User: How can a minibinder grip a site that combines a strand's backbone hydrogen-bonding groups with both greasy and charged side chains? The target is a PX domain-containing protein from Stentor coeruleus.

Target: MEIGIPYIRTIMNENDPYIVYKVEVKFRNWKNSVEKRYSEFLELHREMKMVRKILHTRLPRFPGKHVWKRFMHTFSADDIEERRVGLEEYLRMLAVTECARSTEYFPGFLEMPLEIREEYIIKKD

Starting binder: MKKFSIEMDQFFKRDKETGEPYVLVNIFAEEEETGELYKYTIRIPAEEHSIKRLIEISKEIREELNK

Predicted structure:
């Protein structure tokens, strides 16, 4: 699986801009592009931690573990880029884990179609 | 008067000749009533880039497109 976050997009609502990360993925003959907010990465990691607890395996470190929350308008270019790179690395390492391949959470995050999920998800029994 | 949906794509780059970091910003402004699309491309030195700066740019675009 090839996965990356090549750029970010800011949605410029007049009073409440927000950032989405452009996630691009390629797996065999399937490719996709999805837009995810940071909170959606946090939720994915929370889901992966629940799966890790059941499977007794390891997960990659989630970026921003030591980054204090800031108001969005105070984020510098370096802060934004550090997060993009950290999230990109997290996804690349996660994609090959047992946790990611054992449930629908990670395939769902990528909006993976059912036929591709059958190729990605580890079959039990 | 006119309302626009504005989206900005940000690519973090370095100038190949000078090594200076910058952000390439592709801006898409769509008028909500008509669907007419306006596109802009700008470079922002990395040291000057922030969400606050992008908010300022979006306000300037909204003002310009309204006359």
């Amino acid at each position: 699986m090839e996965i990356g976050i090549p750029y970010i997009r800011t949605i410029m609502n007049e009073n409440d801009p927000y950032i989405v990360y452009k996630v691009e993925v390629k797996f065999r003959n399937w490719k996709n592009s999805v837009e995810k907010r940071y909170s959606e990465f946090l939720e994915l990691h929370r889901e992966m931690k629940m799966v890790r607890k059941i499977l007794h395996t390891r997960l990659p470190r989630f970026p921003g573990k030591h980054v204090w929350k800031r108001f969005m308008h105070t984020f510098s270019a370096d802060d934004i880029e550090e997060r993009r790179v950290g999230l990109e690395e997290y996804l690349r390492m996660l994609a090959v884990t047992e946790c990611a391949r054992s449930t629908e959470y990670f395939p769902g995050f990528l909006e993976m179609p059912l036929e591709i999920r059958e190729e990605y998800i580890i079959k039990k029994d | 008067m006119k309302k626009f949906s504005i989206e900005m794509d940000q690519f973090f780059k370095r100038d190949k000749e000078t090594g200076e970091p910058y952000v390439l910003v592709n801006i898409f402004a769509e008028e909500e009533e008509t669907g007419e699309l306006y596109k802009y491309t700008i470079r922002i030195p990395a040291e000057e880039h922030s969400i606050k700066r992008l908010i300022e740019i979006s306000k300037e675009i909204r003002e310009e497109l309204n006359k």

Reply: The starting binder pairs its first strand with the target's backbone at I8, T10 and M12, while its first helix adds nonpolar packing. Salt bridges reach target R9 and E14. All structures and outcomes here are predicted rather than measured. Each trial changes the baseline, the best binder so far.

User: What does A46->S do?

Reply: Predicted binding is improved, and S46 joins the baseline. Both alanine and serine in this loop only graze target A77, so the contacts don't explain the gain.

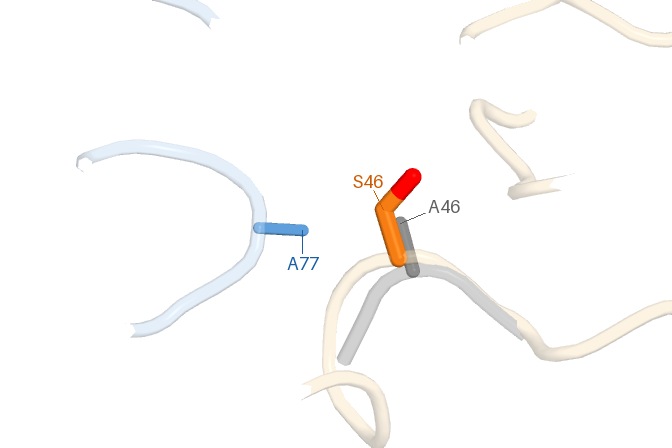
A46->S near target A77, with the old side chain gray, the new one orange and target residues blue. These views use one predicted model apiece and draw its polar contacts as dashes; some don't hold up in repeat predictions, and the text doesn't count them.

User: What about M8->Q + D9->Y + Q10->I?

Reply: Computed binding goes down sharply. In the baseline's first strand, M8 rests against target M12, D9 forms a salt bridge with target R9, and Q10 hydrogen-bonds to target T10. The variant cannot be placed reliably, and no single change can take the blame.

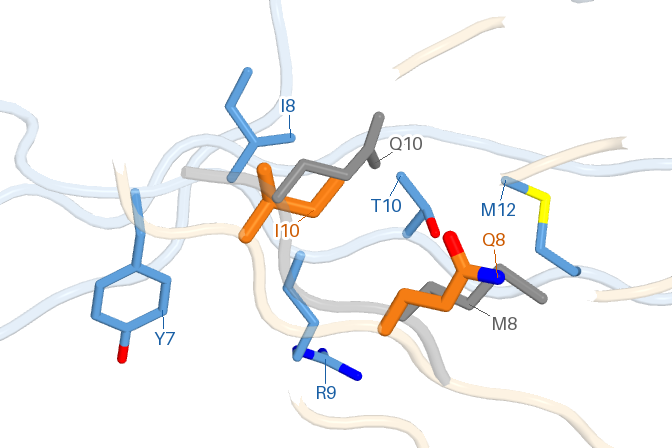
M8->Q and Q10->I beside target Y7, I8, R9, T10 and M12.

User: And Q10->Y alone?

Reply: It is strongly disfavored by the calculation. Glutamine lies against target I8 while bonding to target T10; with tyrosine, no dependable complex emerges. The large ring may not fit there.

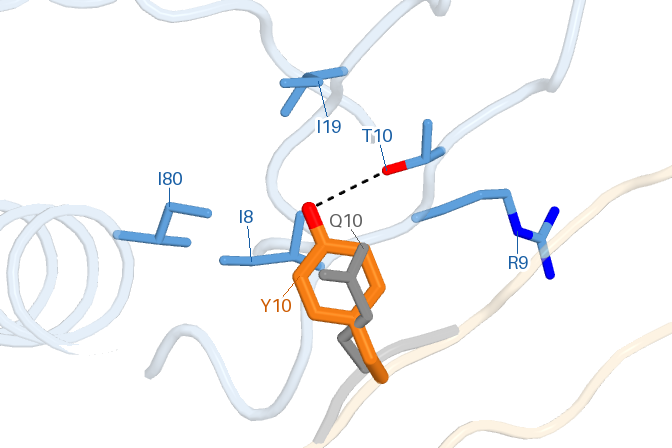
Q10->Y with target I8, R9, T10, I19 and I80.

User: How does Q10->M + F11->V + S50->R fare?

Reply: Predicted affinity is far lower. The changes remove Q10's amide, the F11 ring that meets target Y7, and a small loop serine skimming target F75. The new binding geometry is uncertain, and their effects cannot be separated.

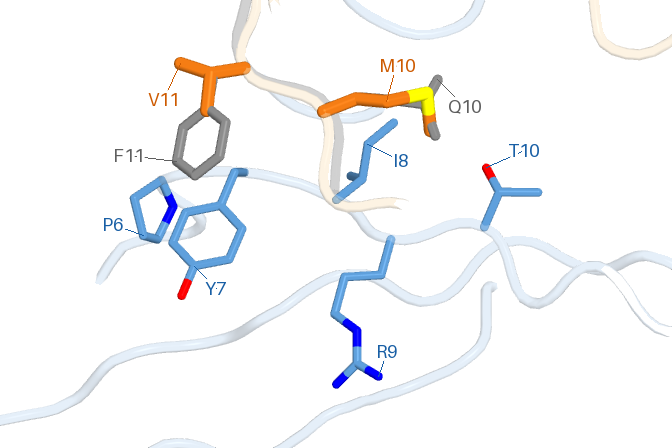
Q10->M and F11->V beside target P6 through T10.

User: What happens with M8->V + D9->N + F11->G?

Reply: It is far inferior by the score, with no trustworthy placement. Plausibly it weakens the strand's hold on target M12, R9 and Y7 together, by shortening a side chain, neutralizing a charge and deleting a ring.

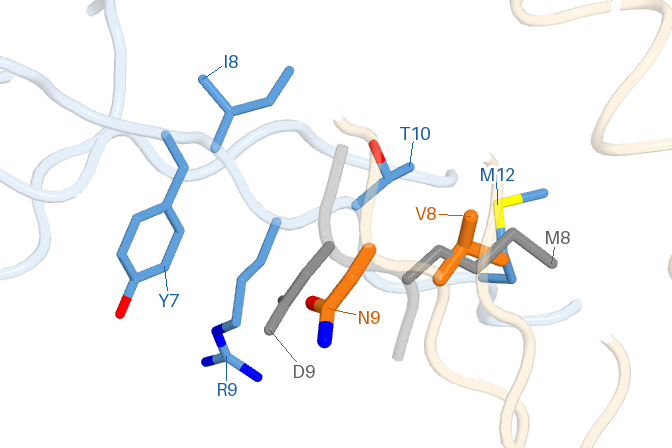
M8->V and D9->N with target Y7, R9 and M12.

User: And K52->R?

Reply: Predicted binding is essentially unchanged, so K52 stays. This helix lysine only brushes target H73, and arginine finds no lasting partner.

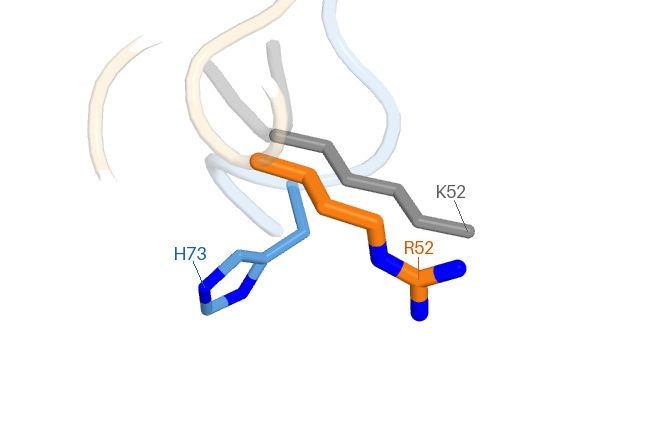
K52->R near target H73.

User: What about I55->M, in the same helix?

Reply: Computed binding goes up, and M55 is carried forward. Like isoleucine, it sits against target M12 and P17, and binder I51 now reaches that proline too. The flexible, unbranched methionine may let these nonpolar surfaces settle together.

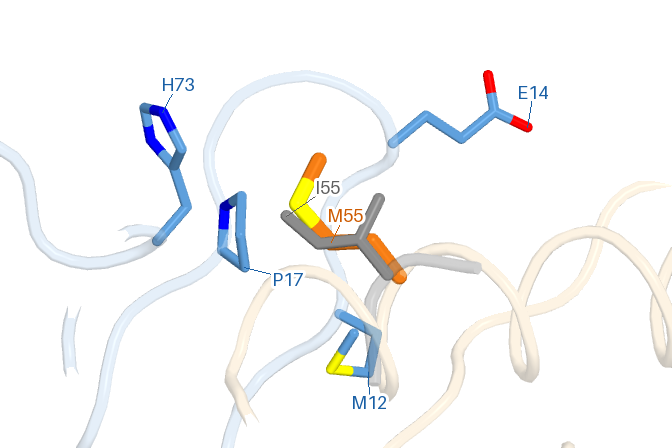
I55->M among target M12, E14, P17 and H73.

User: What does Q10->K do?

Reply: Predicted binding is greatly reduced. Glutamine's contacts with target I8 and T10 give way to an unresolved arrangement. A positive charge may be costly near target R9 and the greasy I8.

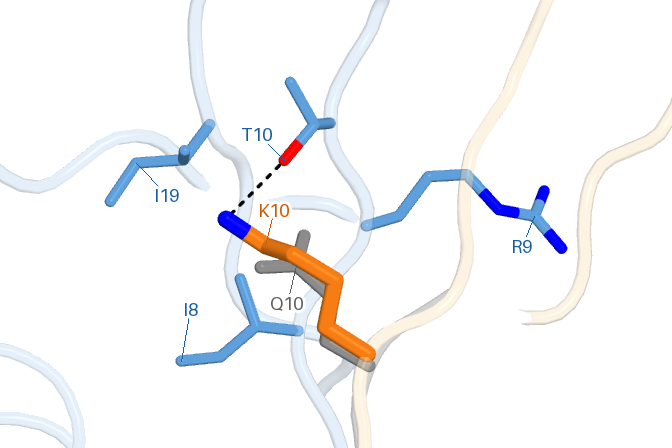
Q10->K with target I8, R9, T10 and I19.

User: And L54->K?

Reply: The calculation strongly disfavors it. The helix leucine helps cover target M12, whereas the lysine variant has no convincing docked structure. Burying a charge against methionine is the likely penalty.

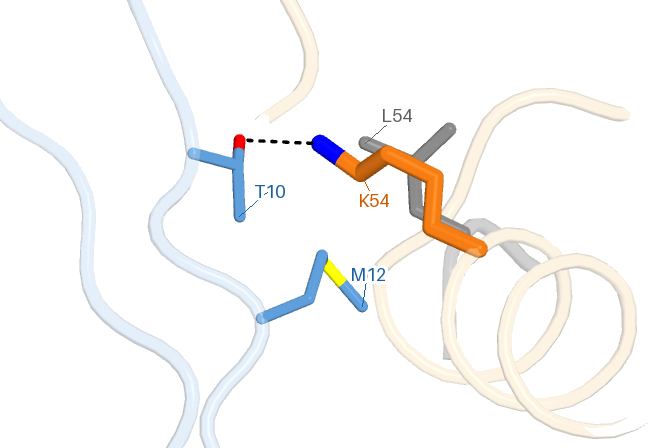
L54->K near target T10 and M12.

User: How about Q10->H?

Reply: Predicted affinity is higher, and H10 enters the baseline. Histidine keeps the backbone bond and packing with target I8 and the hydrogen bond to target T10, and adds packing against target R9 and T10. Binder I51 meanwhile loses touch with target P17, I19 and I80. A compact polar ring may add surface without tyrosine's bulk or lysine's full charge.

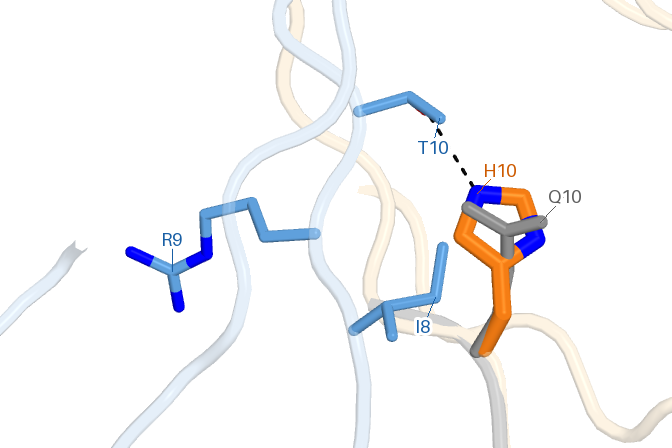
Q10->H against target I8, R9 and T10.

User: What comes of F11->W + H49->Y + R62->N?

Reply: The set is inferior by the score and is dropped. W11 still meets target Y7, and loop residue Y49 retains target A77 while adding I80. However, N62 gives up the helix arginine's salt bridge to target E14 and hydrogen bond to the target M12 backbone. That loss is a plausible cause, though it is not isolated.

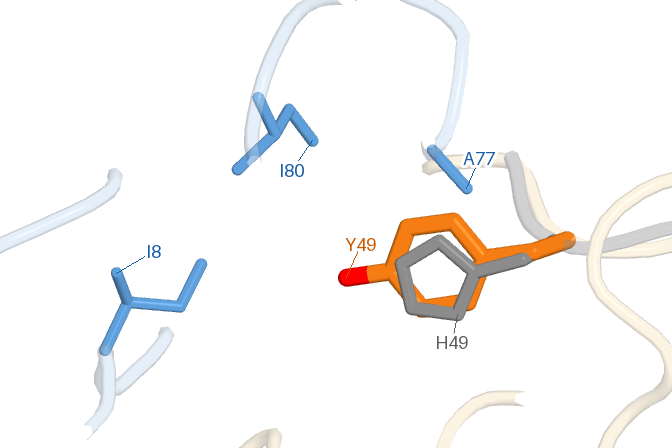
H49->Y with target I8, A77 and I80.

User: And E32->I?

Reply: Computed binding holds about level, so E32 remains. Neither residue at this loop position engages the target consistently.

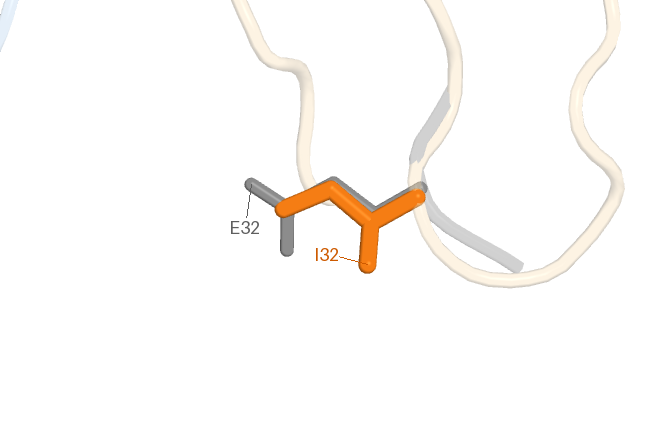
E32->I, with no target residue close enough to draw.

User: What does I6->F do?

Reply: Predicted affinity is much lower. Both strand residues make a backbone bond and side-chain contact with target M12, and binder M55 even regains a contact with that methionine. The contacts don't account for the drop, though the ring may be an awkward shape here.

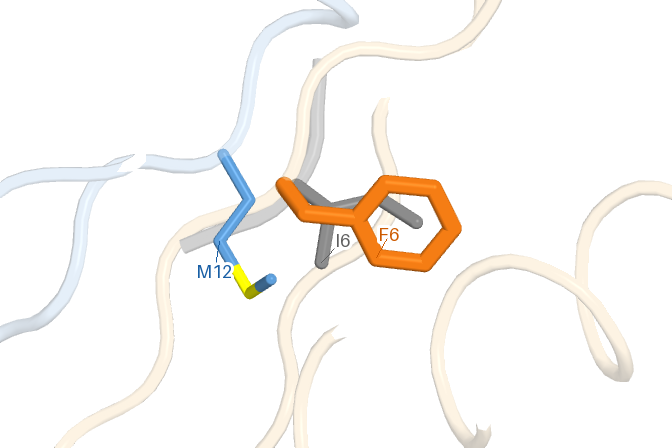
I6->F beside target M12.

User: And I6->M?

Reply: Predicted binding is reduced, though less than with phenylalanine. The same contacts with target M12 persist. Isoleucine's beta-branched shape, which suits strands, could explain its advantage over both replacements.

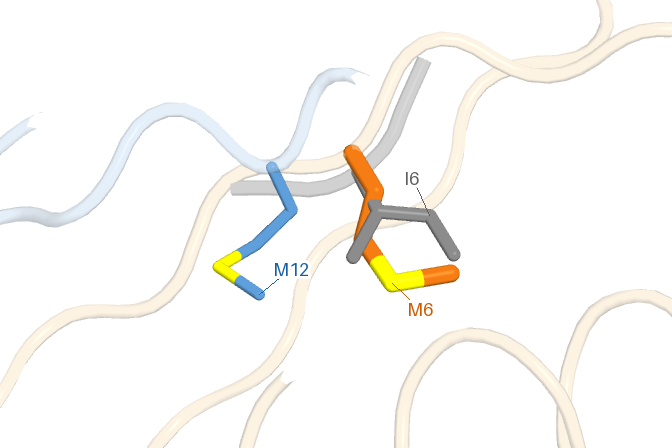
I6->M beside target M12.

User: How does E7->I + K39->N + H49->Y fare?

Reply: It is favored by the calculation, and all three changes are kept. I7 lies against target R9 and I11 as glutamate did, without the salt bridge to that arginine. Position 39, in the third strand, has no stable target contact either way. Y49 touches target A77 as histidine did, and binder S58 picks up contact with target M12. Isoleucine may suit both the strand and target I11, but the credit cannot be assigned.

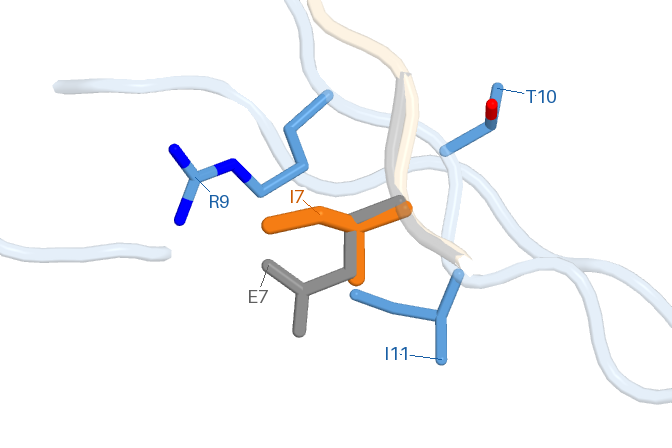
E7->I across from target R9, T10 and I11.

User: What about D9->E?

Reply: Computed binding goes down steeply. Glutamate preserves the contact with target Y7 and the salt bridge to target R9, even adding packing on the arginine, while binder I51 loses target H73. The extra methylene might shift the binder, but the contacts hardly explain so large a fall.

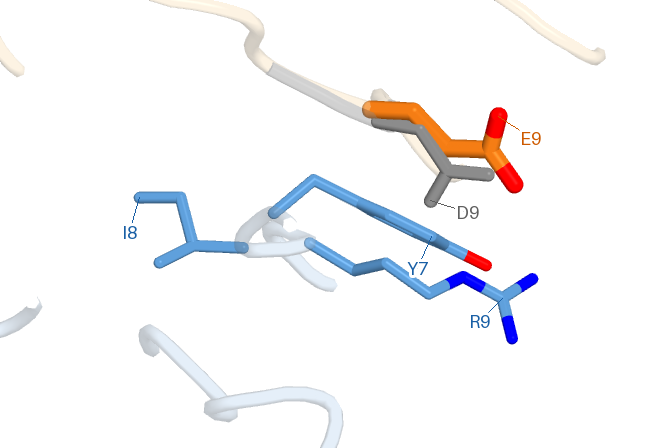
D9->E with target Y7, I8 and R9.

User: And F11->H?

Reply: Predicted binding is about unchanged, and F11 stays. The smaller, more polar ring leans on target Y7 just as phenylalanine does.

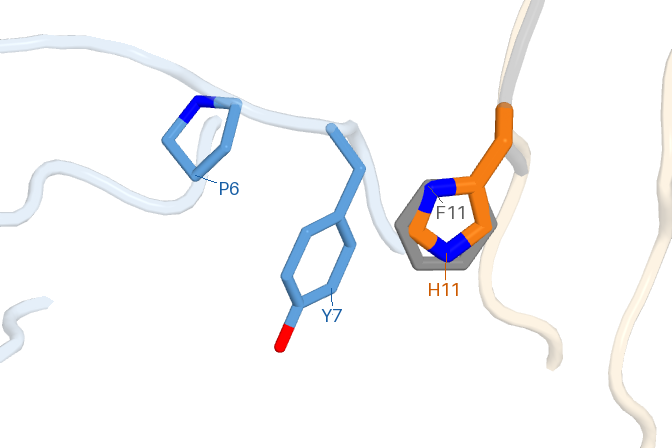
F11->H near target P6 and Y7.

User: What does F11->Y do?

Reply: It is neither favored nor disfavored by the calculation, so the baseline stands. Tyrosine also meets target Y7, and its hydroxyl appears to add little.

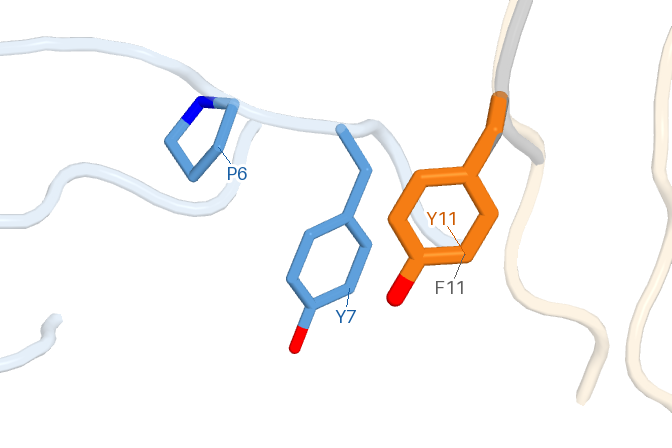
F11->Y near target P6 and Y7.

User: Which design comes out best?

Reply: The one carrying E7->I + Q10->H + K39->N + A46->S + H49->Y + I55->M. It is far superior to the start by the score, and its interface is predicted with confidence.

Final binder: MKKFSIIMDHFFKRDKETGEPYVLVNIFAEEEETGELYNYTIRIPSEEYSIKRLMEISKEIREELNK

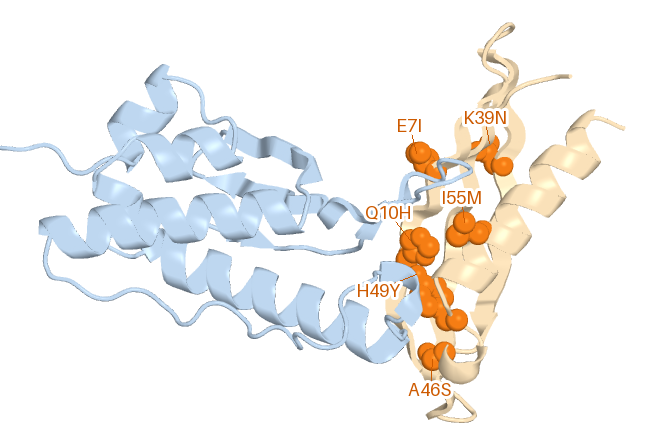
The final complex, with the target pale blue, the binder pale orange and the changed side chains as orange spheres.

User: So what does this target want from a binder?

Reply: The predictions favor a strand whose positions 6, 8 and 10 pair with the backbone of target M12, T10 and I8. Along it, they prefer isoleucine at 6, the short aspartate at 9 facing target R9, and a compact hydrogen-bonding residue at 10, with histidine the best tried. Position 7 can be nonpolar, and position 11 accepts phenylalanine, histidine or tyrosine against target Y7.

In the model, binder I6, M8, L54 and S58 surround target M12, and binder M55 covers target P17. Binder F12, Y49 and I51 meet the target's helical residues, while R62 supplies a positive partner for target E14, although none of these four is tested alone.

The predictions argue against lysine at 10 or 54, tyrosine at 10, phenylalanine or methionine at 6, and glutamate at 9. Along this strand, even a change that preserves its contacts can sharply lower computed binding.